Substitutions in an antibody Fv modelled against a YCII-related domain-containing protein

Target, a YCII-related domain-containing protein from Uliginosibacterium sp. (possibly one domain of it): MKYYVIESHFEKPFETFGDIVPQHRAWLQAWYDKGVLLCSGPKSDKTGGMLVGRADDISAMQALIDGDPYHRNGLARYRIQEFDAVKKAAVLEAG

Starting Fv: VH: EVQLQQSGAELVKAGASVKLSCPASGLTFTEHDFHWVKQRPEQGLEWIGRIGAKDGKTKFDPKFQGKATITADTSSNTAYLQLSSLTSEDTAVYYCARRYRLGLDYWGQGTTLTVSS VL: DIQMTQSSSSFSVSLGDRVTITCKATEDVLNYVAWYQQKPGSAPRLLISGADSLETGVPSRFSGSGSGKDYTLSITSLQTEDVATYYCQQNLLFSFTFGGGTKLEIK

A model of the two together, with the target as the first chain:
């Protein structure tokens, strides 16, 4: 199990996203429910967002991200950073 | 243009091993995942497994655990499938394919493996 | 361990028909579904990804739909070149599984 920080960059102004916004939020919720995404939110500078997730390898995490409605519609691009969570809070142990 | 030029047909005796190759061109090899798919004569498609060329990590369908080994050589931009302890059940066409986003968008032409007694 | 079931192994069809091929997953696959076309002697061709996204170069008479466990490939106004075997595939979290295939045959 590897952990990932995923940084997104919006390719278009957020106000143009329209009904893709609720689709993205539904996609996030489905992956929260599966315990694969852990949290996400906008960056303070509003240029995109951050996601935190976990998966067996980067291929699995990349495949997940490729299903994001923002990405599928050309509205965001992503950078994925893998790390080993050698220390983590007890809540992450309980799936 | 992306090309997956698979190795030629193989005739191999039962009990032996074989290593099939899938050289890739027209892409940045380390940015992709490469998949292997089996198709027996007149049968459907079976996913064998994949390798992430970036980190070398593999995943397999449980039916192929212990039968198949998947590797990649970044110096030759080639993915490989090795099959061990061959039986007549291994007689099939083997495809390599590249994943792009949510699908396998480029496929090699397939390599026919015939396992003889 | 997600299984994909195509309930019909073959259809007898006529040119110009509307054809609907269904695929059922054993659990919600979150629209991580692809559809492939395969003709005898050739590698499969990706038609649809993400349940409904048409691949570049695929004729607009092909469409995909569905959600949850139930997914559909539709062909409007069937052409001779559409006579082939069609496979669905789930690709959720990189645990790929193909359906058994549905072969279209001319009446």
């Amino acid at each position: 199990m590897k952990y990932y920080v995923i940084e997104s960059h919006f390719e278009k102004p957020f106000e143009t996203f329209g009904d893709i916004v609720p689709q993205h939020r539904a996609w996030l919720q489905a992956w929260y429910d599966k315990g694969v995404l852990l949290c996400s939110g906008p960056k303070s500078d509003k240029t995109g967002g951050m996601l935190v997730g976990r998966a067996d390898d980067i291929s699995a995490m990349q495949a997940l991200i490729d299903g994001d409605p923002y990405h599928r519609n050309g509205l965001a691009r992503y950078r994925i950073q893998e790390f080993d969570a050698v220390k983590k809070a007890a809540v992450l142990e309980a799936g | 243009e992306v090309q997956l030029q698979q190795s030629g047909a193989e005739l191999v005796k039962a009990g032996a091993s074989v290593k099939l190759s899938c050289p890739a061109s027209g892409l940045t090899f380390t940015e992709h995942d490469f998949h292997w798919v089996k198709q027996r004569p007149e049968q459907g498609l079976e996913w064998i497994g994949r390798i992430g060329a970036k980190d070398g990590k593999t995943k397999f369908d449980p039916k192929f655990q212990g039968k198949a080994t998947i590797t990649a050589d970044t110096s030759s931009n080639t993915a490989y499938l090795q099959l061990s302890s061959l039986t007549s059940e291994d007689t099939a066409v083997y495809y390599c394919a590249r994943r792009y986003r949510l699908g396998l968008d480029y496929w090699g032409q397939g390599t026919t493996l015939t396992v003889s007694s | 361990d997600i299984q994909m079931t195509q309930s019909s192994s073959s259809f007898s069809v006529s040119l110009g028909d509307r054809v609907t091929i269904t695929c059922k997953a054993t659990e919600d696959v979150l629209n991580y579904v692809a559809w492939y076309q395969q003709k005898p002697g050739s590698a499969p061709r990706l038609l649809i990804s993400g349940a409904d996204s048409l691949e570049t170069g695929v004729p607009s008479r092909f469409s995909g739909s569905g959600s949850g466990k139930d997914y559909t490939l539709s062909i409007t106004s069937l052409q001779t070149e559409d006579v082939a075997t069609y496979y669905c595939q789930q690709n959720l979290l990189f645990s790929f599984t193909f359906g058994g295939g549905t072969k279209l045959e001319i009446k």

All structures and binding outcomes described here were predicted in silico, and none was measured. Numbering is sequential along each chain rather than by an antibody scheme, and Fv residues are marked heavy or light.

The site was largely helical. Light CDR1 and CDR3 covered a hydrophobic patch around target Trp31, Val36, Ala60 and Leu64. Heavy CDR2 faced target Asp56 and Asp57, heavy CDR1 touched target Ser59, heavy CDR3 lay over target Asp66, and light CDR2 met target Arg72. Each variant was compared with the working design, the best up to that point.

(1) Tryptophan in place of light Asp52, in CDR2, left predicted affinity about the same. A salt bridge to target Arg72 gave way to packing against that residue. Indole rings pair well with arginine, so one interaction may have compensated for the other. The aspartate was kept.

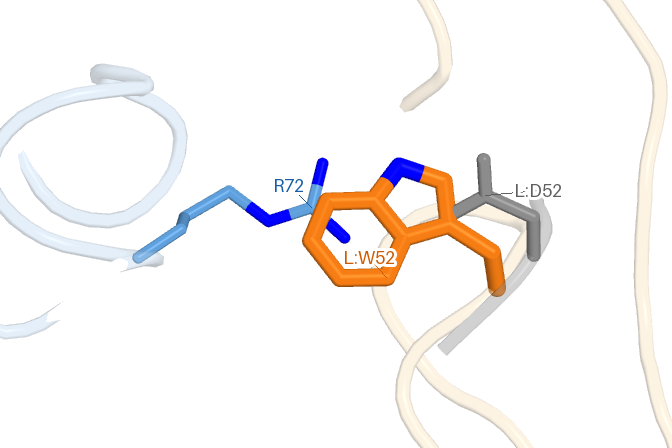
Tryptophan in place of light Asp52 beside target Arg72, with the old side chain gray, the new one orange and the target blue. The close-ups each come from a single predicted structure, whose polar contacts are dashed; the text counts only contacts that most of the models share.

(2) With leucine in place of light Phe94, in CDR3, predicted affinity rose. Leucine preserved the packing against target Ser59 and Ala60 and also reached target Ala63, while heavy Asp33 went from hydrogen bonding with target Ser59 to resting against it. The branched side chain probably fitted these small helical residues better than a flat ring did. This variant became the working design.

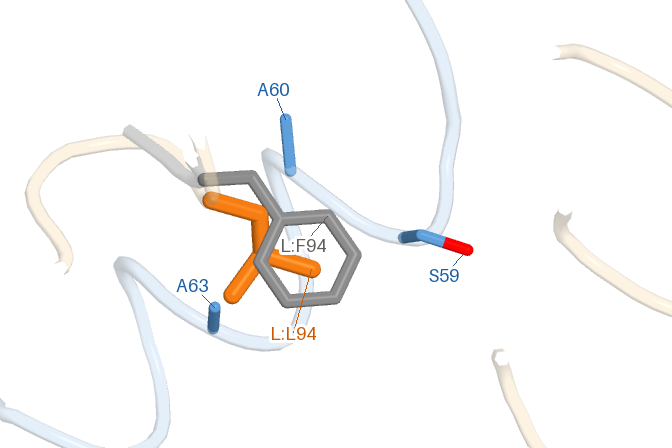
Leucine in place of light Phe94, with target Ser59, Ala60 and Ala63.

(3) Serine in place of heavy Asp33, in CDR1, was strongly disfavored by the calculation. The contact with target Ser59 disappeared, the Fv shifted, and salt bridges were lost from heavy Arg50 to target Asp57 and from heavy Arg99 to target Asp66. The aspartate, which was retained, may have helped to position those arginines.

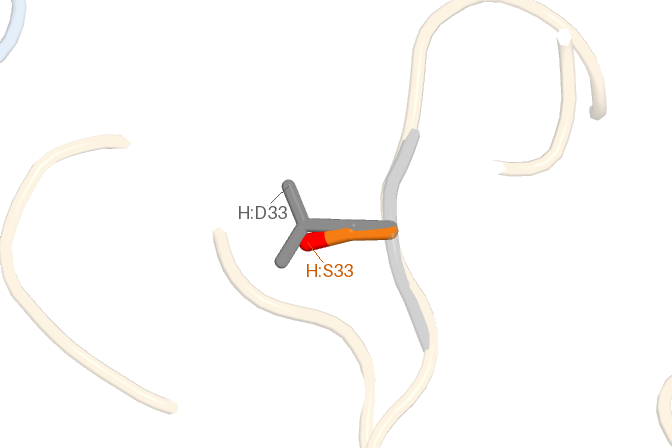
Serine in place of heavy Asp33, with the earlier Fv superimposed on the new pose.

(4) Arginine in place of heavy Leu102, together with alanine in place of light Leu94, was predicted to destabilize the complex severely. These CDR3 leucines had covered target Asp66 and Gly67, and target Ser59, Ala60 and Ala63, respectively. The variant could not be placed reliably on the target, so its contacts were unknown. Lost nonpolar packing was a plausible cause, but neither substitution could be singled out.

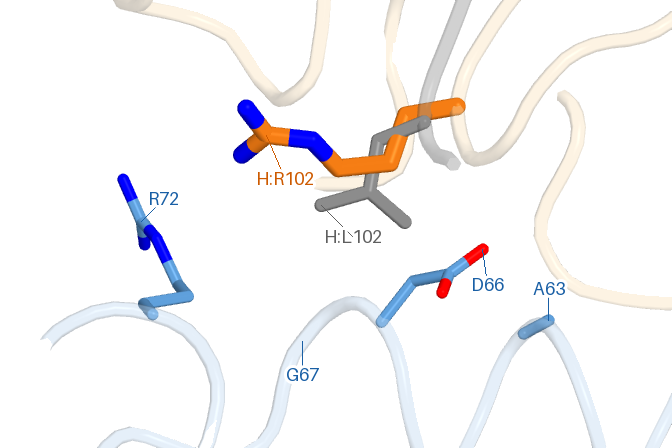
Arginine in place of heavy Leu102, with target Ala63, Asp66, Gly67 and Arg72.

(5) With lysine in place of heavy Arg99 and valine in place of light Leu93, both in CDR3 loops, predicted affinity fell sharply. Lysine maintained the salt bridge to target Asp66, whereas valine kept none of the leucine's packing against target Trp31, Val36, Ala60 and Leu64. The Fv moved, bringing heavy Arg101 to target His71 and replacing heavy Arg50 with heavy Lys59 at target Asp57. The shorter reach of valine seemed the likelier cause, although it was not tested alone.

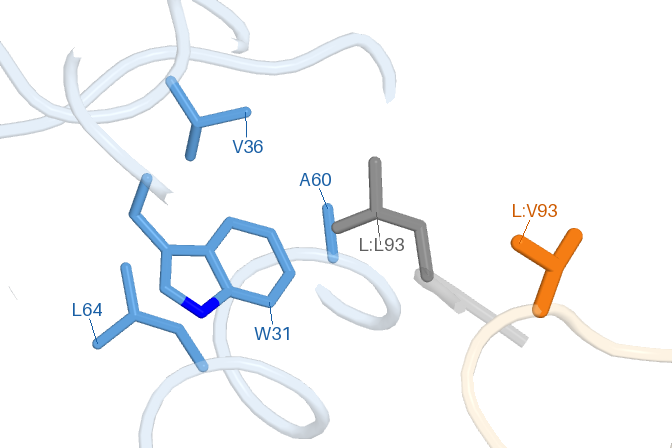
Valine in place of light Leu93, with target Trp31, Val36, Ala60 and Leu64.

(6) Tyrosine in place of heavy Asp33, with phenylalanine in place of light Leu94, was expected to reduce affinity greatly. Both rings touched target Ser59, but light position 94 lost target Ala60 and Ala63, and heavy Lys59 lost its salt bridge to target Asp56. Reversing the substitution of variant 2 probably explained part of the decline, and two rings beside one serine may have added crowding.

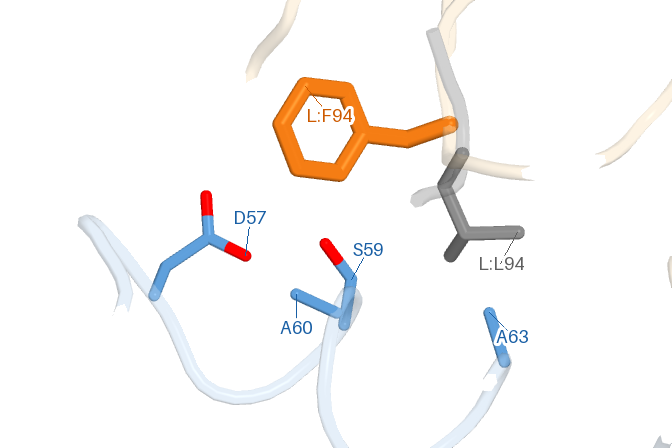
Phenylalanine in place of light Leu94, with target Asp57, Ser59, Ala60 and Ala63.

(7) Arginine in place of heavy Asp55, in CDR2, was essentially neutral in the calculation. A close approach between like charges became a salt bridge with target Glu82, while heavy Asp33 lost its packing against target Ser59. The new ion pair may have done little more than repay the cost of shedding water. The working design was unchanged.

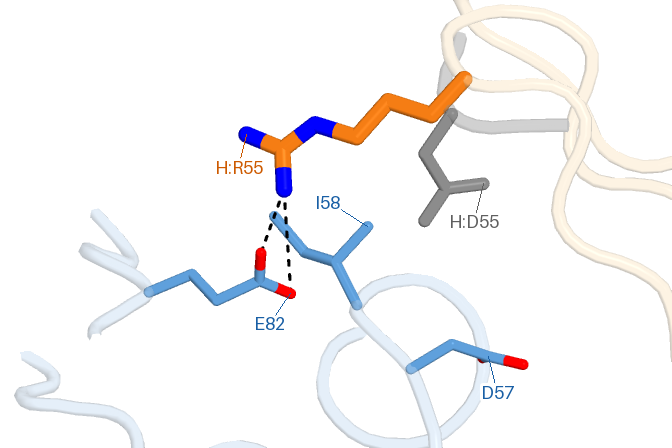
Arginine in place of heavy Asp55, with target Asp57, Ile58 and Glu82.

(8) Tryptophan in place of light Tyr32, in CDR1, was predicted to destabilize the complex. Tyrosine had hydrogen bonded to target Trp27, Trp31 and the Leu64 backbone while packing against target Trp31, Leu64 and Gly67. Tryptophan lay against target Trp31, Ala63 and Leu64 but made none of those bonds, and the salt bridge from heavy Arg99 to target Asp66 also broke. A larger ring apparently could not make up for the hydroxyl.

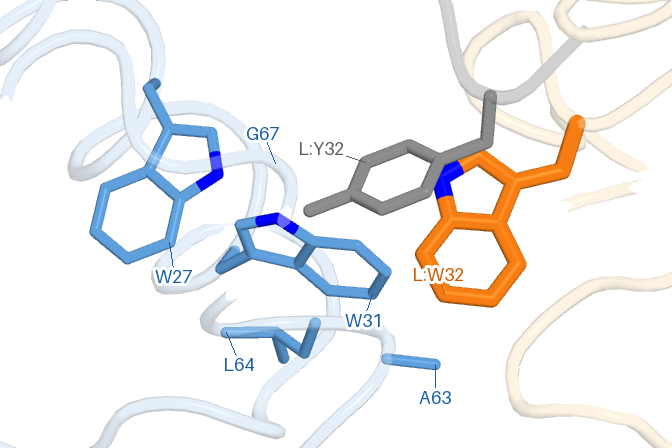
Tryptophan in place of light Tyr32, with target Trp27, Trp31, Ala63, Leu64 and Gly67.

(9) With aspartate in place of light Leu30, in CDR1, predicted affinity fell. Packing against target Ala30, Trp31 and Lys34 was exchanged for a salt bridge to that lysine. A carboxylate was probably a poor match for the rim of the hydrophobic patch, even with an opposite charge nearby.

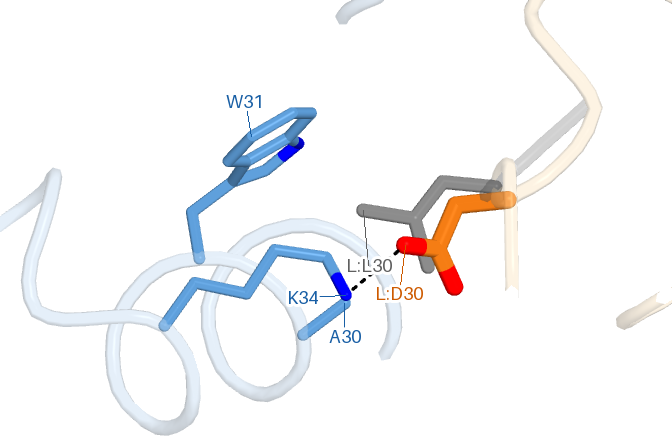
Aspartate in place of light Leu30, with target Ala30, Trp31 and Lys34.

(10) Tyrosine in place of heavy Arg99, combined with methionine in place of light Leu92 in CDR3, was expected to enhance affinity. Tyrosine replaced the salt bridge to target Asp66 with a hydrogen bond and packed against target Ala63. Methionine stayed on target Trp31 and extended to target Lys34. Elsewhere, heavy Asp33 regained its hydrogen bond to target Ser59, and heavy Lys57 paired with target Glu82. Broader packing at either position may have contributed, and both substitutions entered the working design.

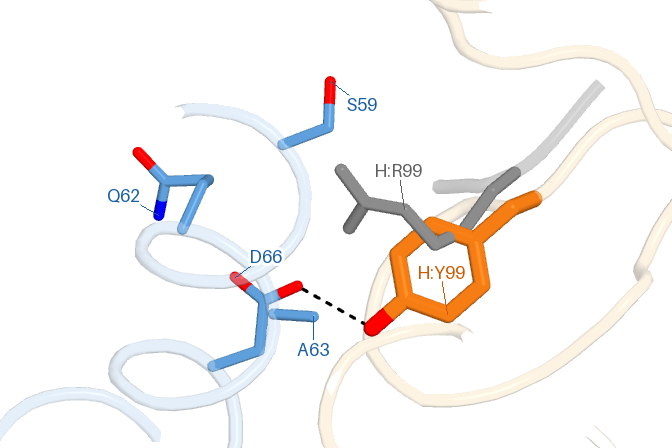
Tyrosine in place of heavy Arg99, with target Ser59, Gln62, Ala63 and Asp66.

(11) Arginine in place of heavy Lys59, in CDR2, and glutamate in place of heavy Tyr99 were together strongly disfavored by the calculation. The lysine had paired with target Asp56, and the tyrosine had engaged target Ala63 and Asp66. No dependable binding geometry emerged for the variant. Repulsion between glutamate and target Asp66 was a reasonable explanation, though a cost from the arginine could not be excluded.

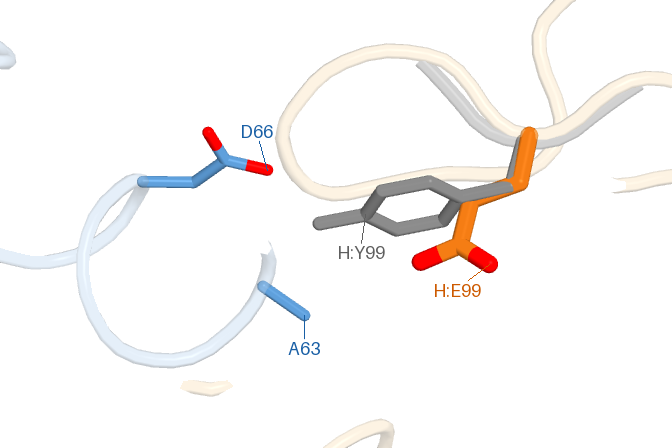
Glutamate in place of heavy Tyr99, superimposed on the earlier design's pose, with target Ala63 and Asp66.

(12) Proline in place of heavy Gly52 and glutamine in place of heavy Asp55 made little difference to predicted affinity. Before and after, these CDR2 positions only grazed the target around Ile58 and Ser59. Heavy Lys57 lost its salt bridge to target Glu82 but also moved clear of the like-charged target Lys2, effects that may have cancelled. Neither substitution was carried forward.

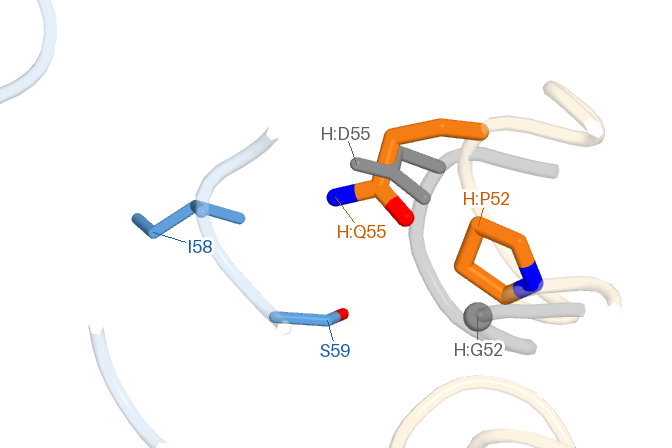
Proline in place of heavy Gly52 and glutamine in place of heavy Asp55, with target Ile58 and Ser59.

(13) With threonine in place of light Ser53, in CDR2, and proline in place of light Leu94, predicted affinity fell steeply. Threonine preserved the hydrogen bond to target Arg72, but proline gave up the packing against target Ser59 and Ala63. Light Leu93 also left target Val36, and a backbone hydrogen bond between light Asp28 and target Lys34 was lost. Proline, short and conformationally restricted, was the more probable cause, although its effect was not isolated.

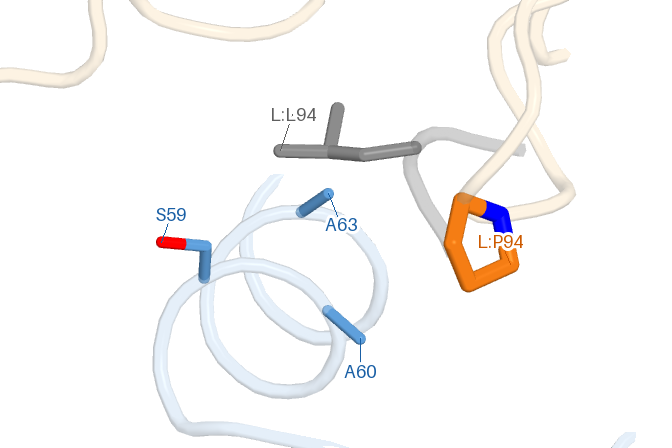
Proline in place of light Leu94, with target Ser59, Ala60 and Ala63.

(14) Methionine in place of light Tyr32 was expected to reduce affinity greatly. All the tyrosine's hydrogen bonds vanished, leaving only packing against target Trp31, and light Leu93 lost contact with target Val36. Set beside the milder decline with tryptophan, this suggested that both the ring and the hydroxyl mattered.

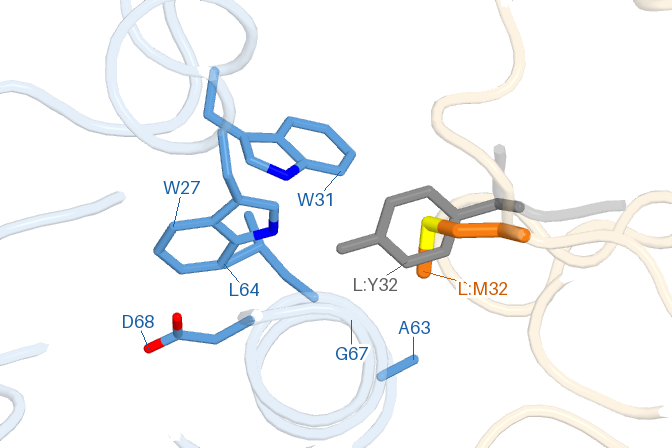
Methionine in place of light Tyr32, with target Trp27, Trp31, Ala63, Leu64, Gly67 and Asp68.

(15) Aspartate in place of heavy Glu31, with valine in place of light Leu30, both in CDR1 loops, was favored by the calculation. Neither acidic residue made lasting contact with the target. Valine still touched target Ala30 but no longer target Trp31 or Lys34, and heavy Lys57 lost its salt bridge to target Glu82. The contacts did not explain the gain, which could not be assigned to either substitution. Both joined the working design.

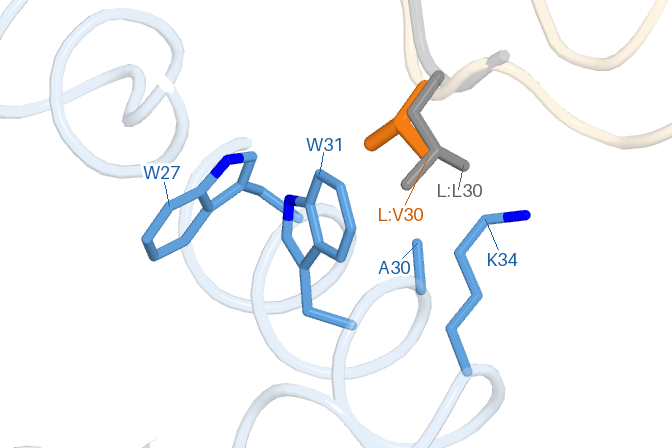
Valine in place of light Leu30, with target Trp27, Ala30, Trp31 and Lys34.

(16) Asparagine in place of heavy Asp55 and tyrosine in place of light Leu94 were predicted to destabilize the complex. Asparagine, like aspartate, merely brushed target Ile58. Tyrosine added target Ala60 to the contacts with target Ser59 and Ala63, but heavy Tyr99 lost target Ala63, and light Leu93 lost target Ala60 and Leu64. The ring may have displaced its neighbors, in keeping with the earlier preference for leucine over phenylalanine, though the two substitutions were not separated.

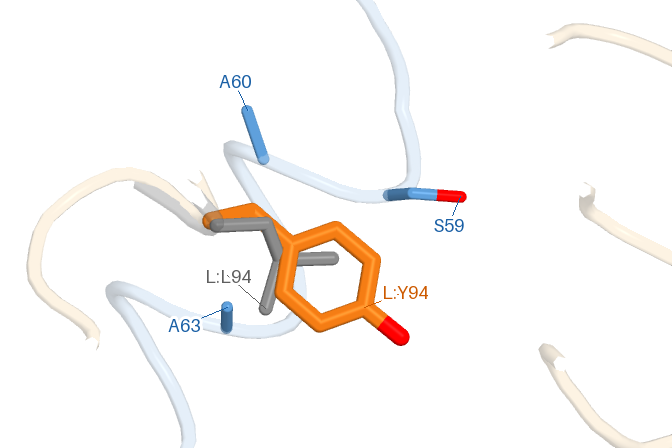
Tyrosine in place of light Leu94, with target Ser59, Ala60 and Ala63.

(17) With tyrosine in place of light Ser53, predicted affinity held roughly steady. The hydrogen bond to target Arg72 dwindled to a glancing contact, suggesting that it had contributed little. The serine was kept.

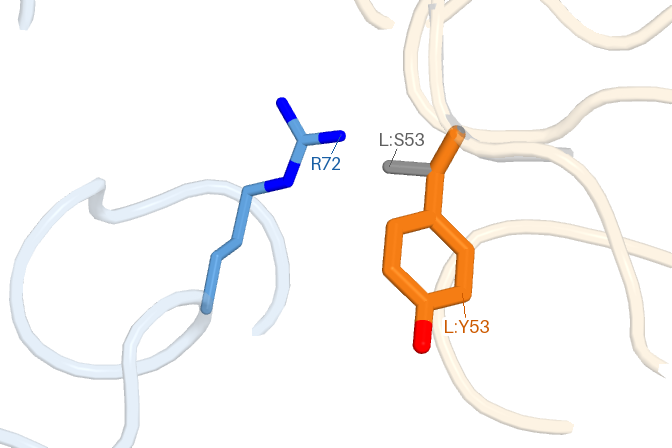
Tyrosine in place of light Ser53, with target Arg72.

Variant 15 was the best design overall, with a confidently modelled interface and a predicted affinity far above that of the starting Fv. Its heavy chain carried aspartate in place of Glu31 and tyrosine in place of Arg99. Its light chain carried valine in place of Leu30, methionine in place of Leu92 and leucine in place of Phe94.

Final Fv: VH: EVQLQQSGAELVKAGASVKLSCPASGLTFTDHDFHWVKQRPEQGLEWIGRIGAKDGKTKFDPKFQGKATITADTSSNTAYLQLSSLTSEDTAVYYCARYYRLGLDYWGQGTTLTVSS VL: DIQMTQSSSSFSVSLGDRVTITCKATEDVVNYVAWYQQKPGSAPRLLISGADSLETGVPSRFSGSGSGKDYTLSITSLQTEDVATYYCQQNMLLSFTFGGGTKLEIK

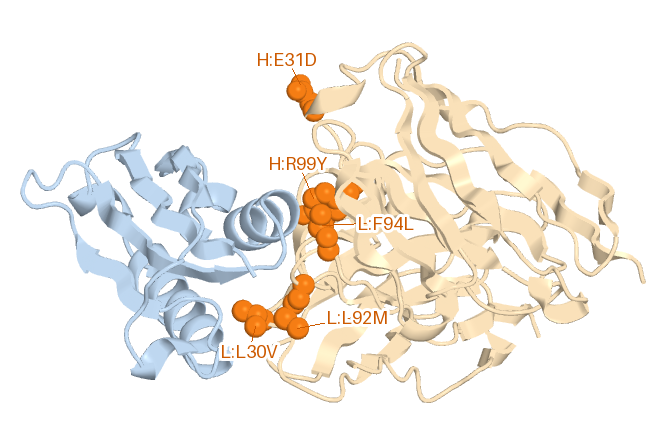
The final complex, with the target pale blue, the Fv pale orange and the side chains that differ from the start as orange spheres.

For this target, the predictions favored closely fitted packing around target Trp31 and along the helix bearing target Ser59 to Gly67. Light position 32 was best served by tyrosine, which supplied both a ring and hydrogen bonds, and light position 94 by leucine. Paired substitutions also supported, less directly, leucine at light 93 and heavy 102, tyrosine at heavy 99 alongside methionine at light 92, and valine at light 30 alongside aspartate at heavy 31. Aspartate was preferred at heavy 33, and basic residues at heavy 50 and 59 complemented target Asp57 and Asp56 in the final model.

The calculation disfavored replacing light Tyr32 or heavy Asp33 and placing aspartate at light 30. It also disfavored variants with glutamate at heavy 99, a shorter side chain at light 93, or alanine, proline or an aromatic ring at light 94. Positions 52 and 53 of the light chain and 52 and 55 of the heavy chain tolerated change but offered no predicted gain, even from a new salt bridge.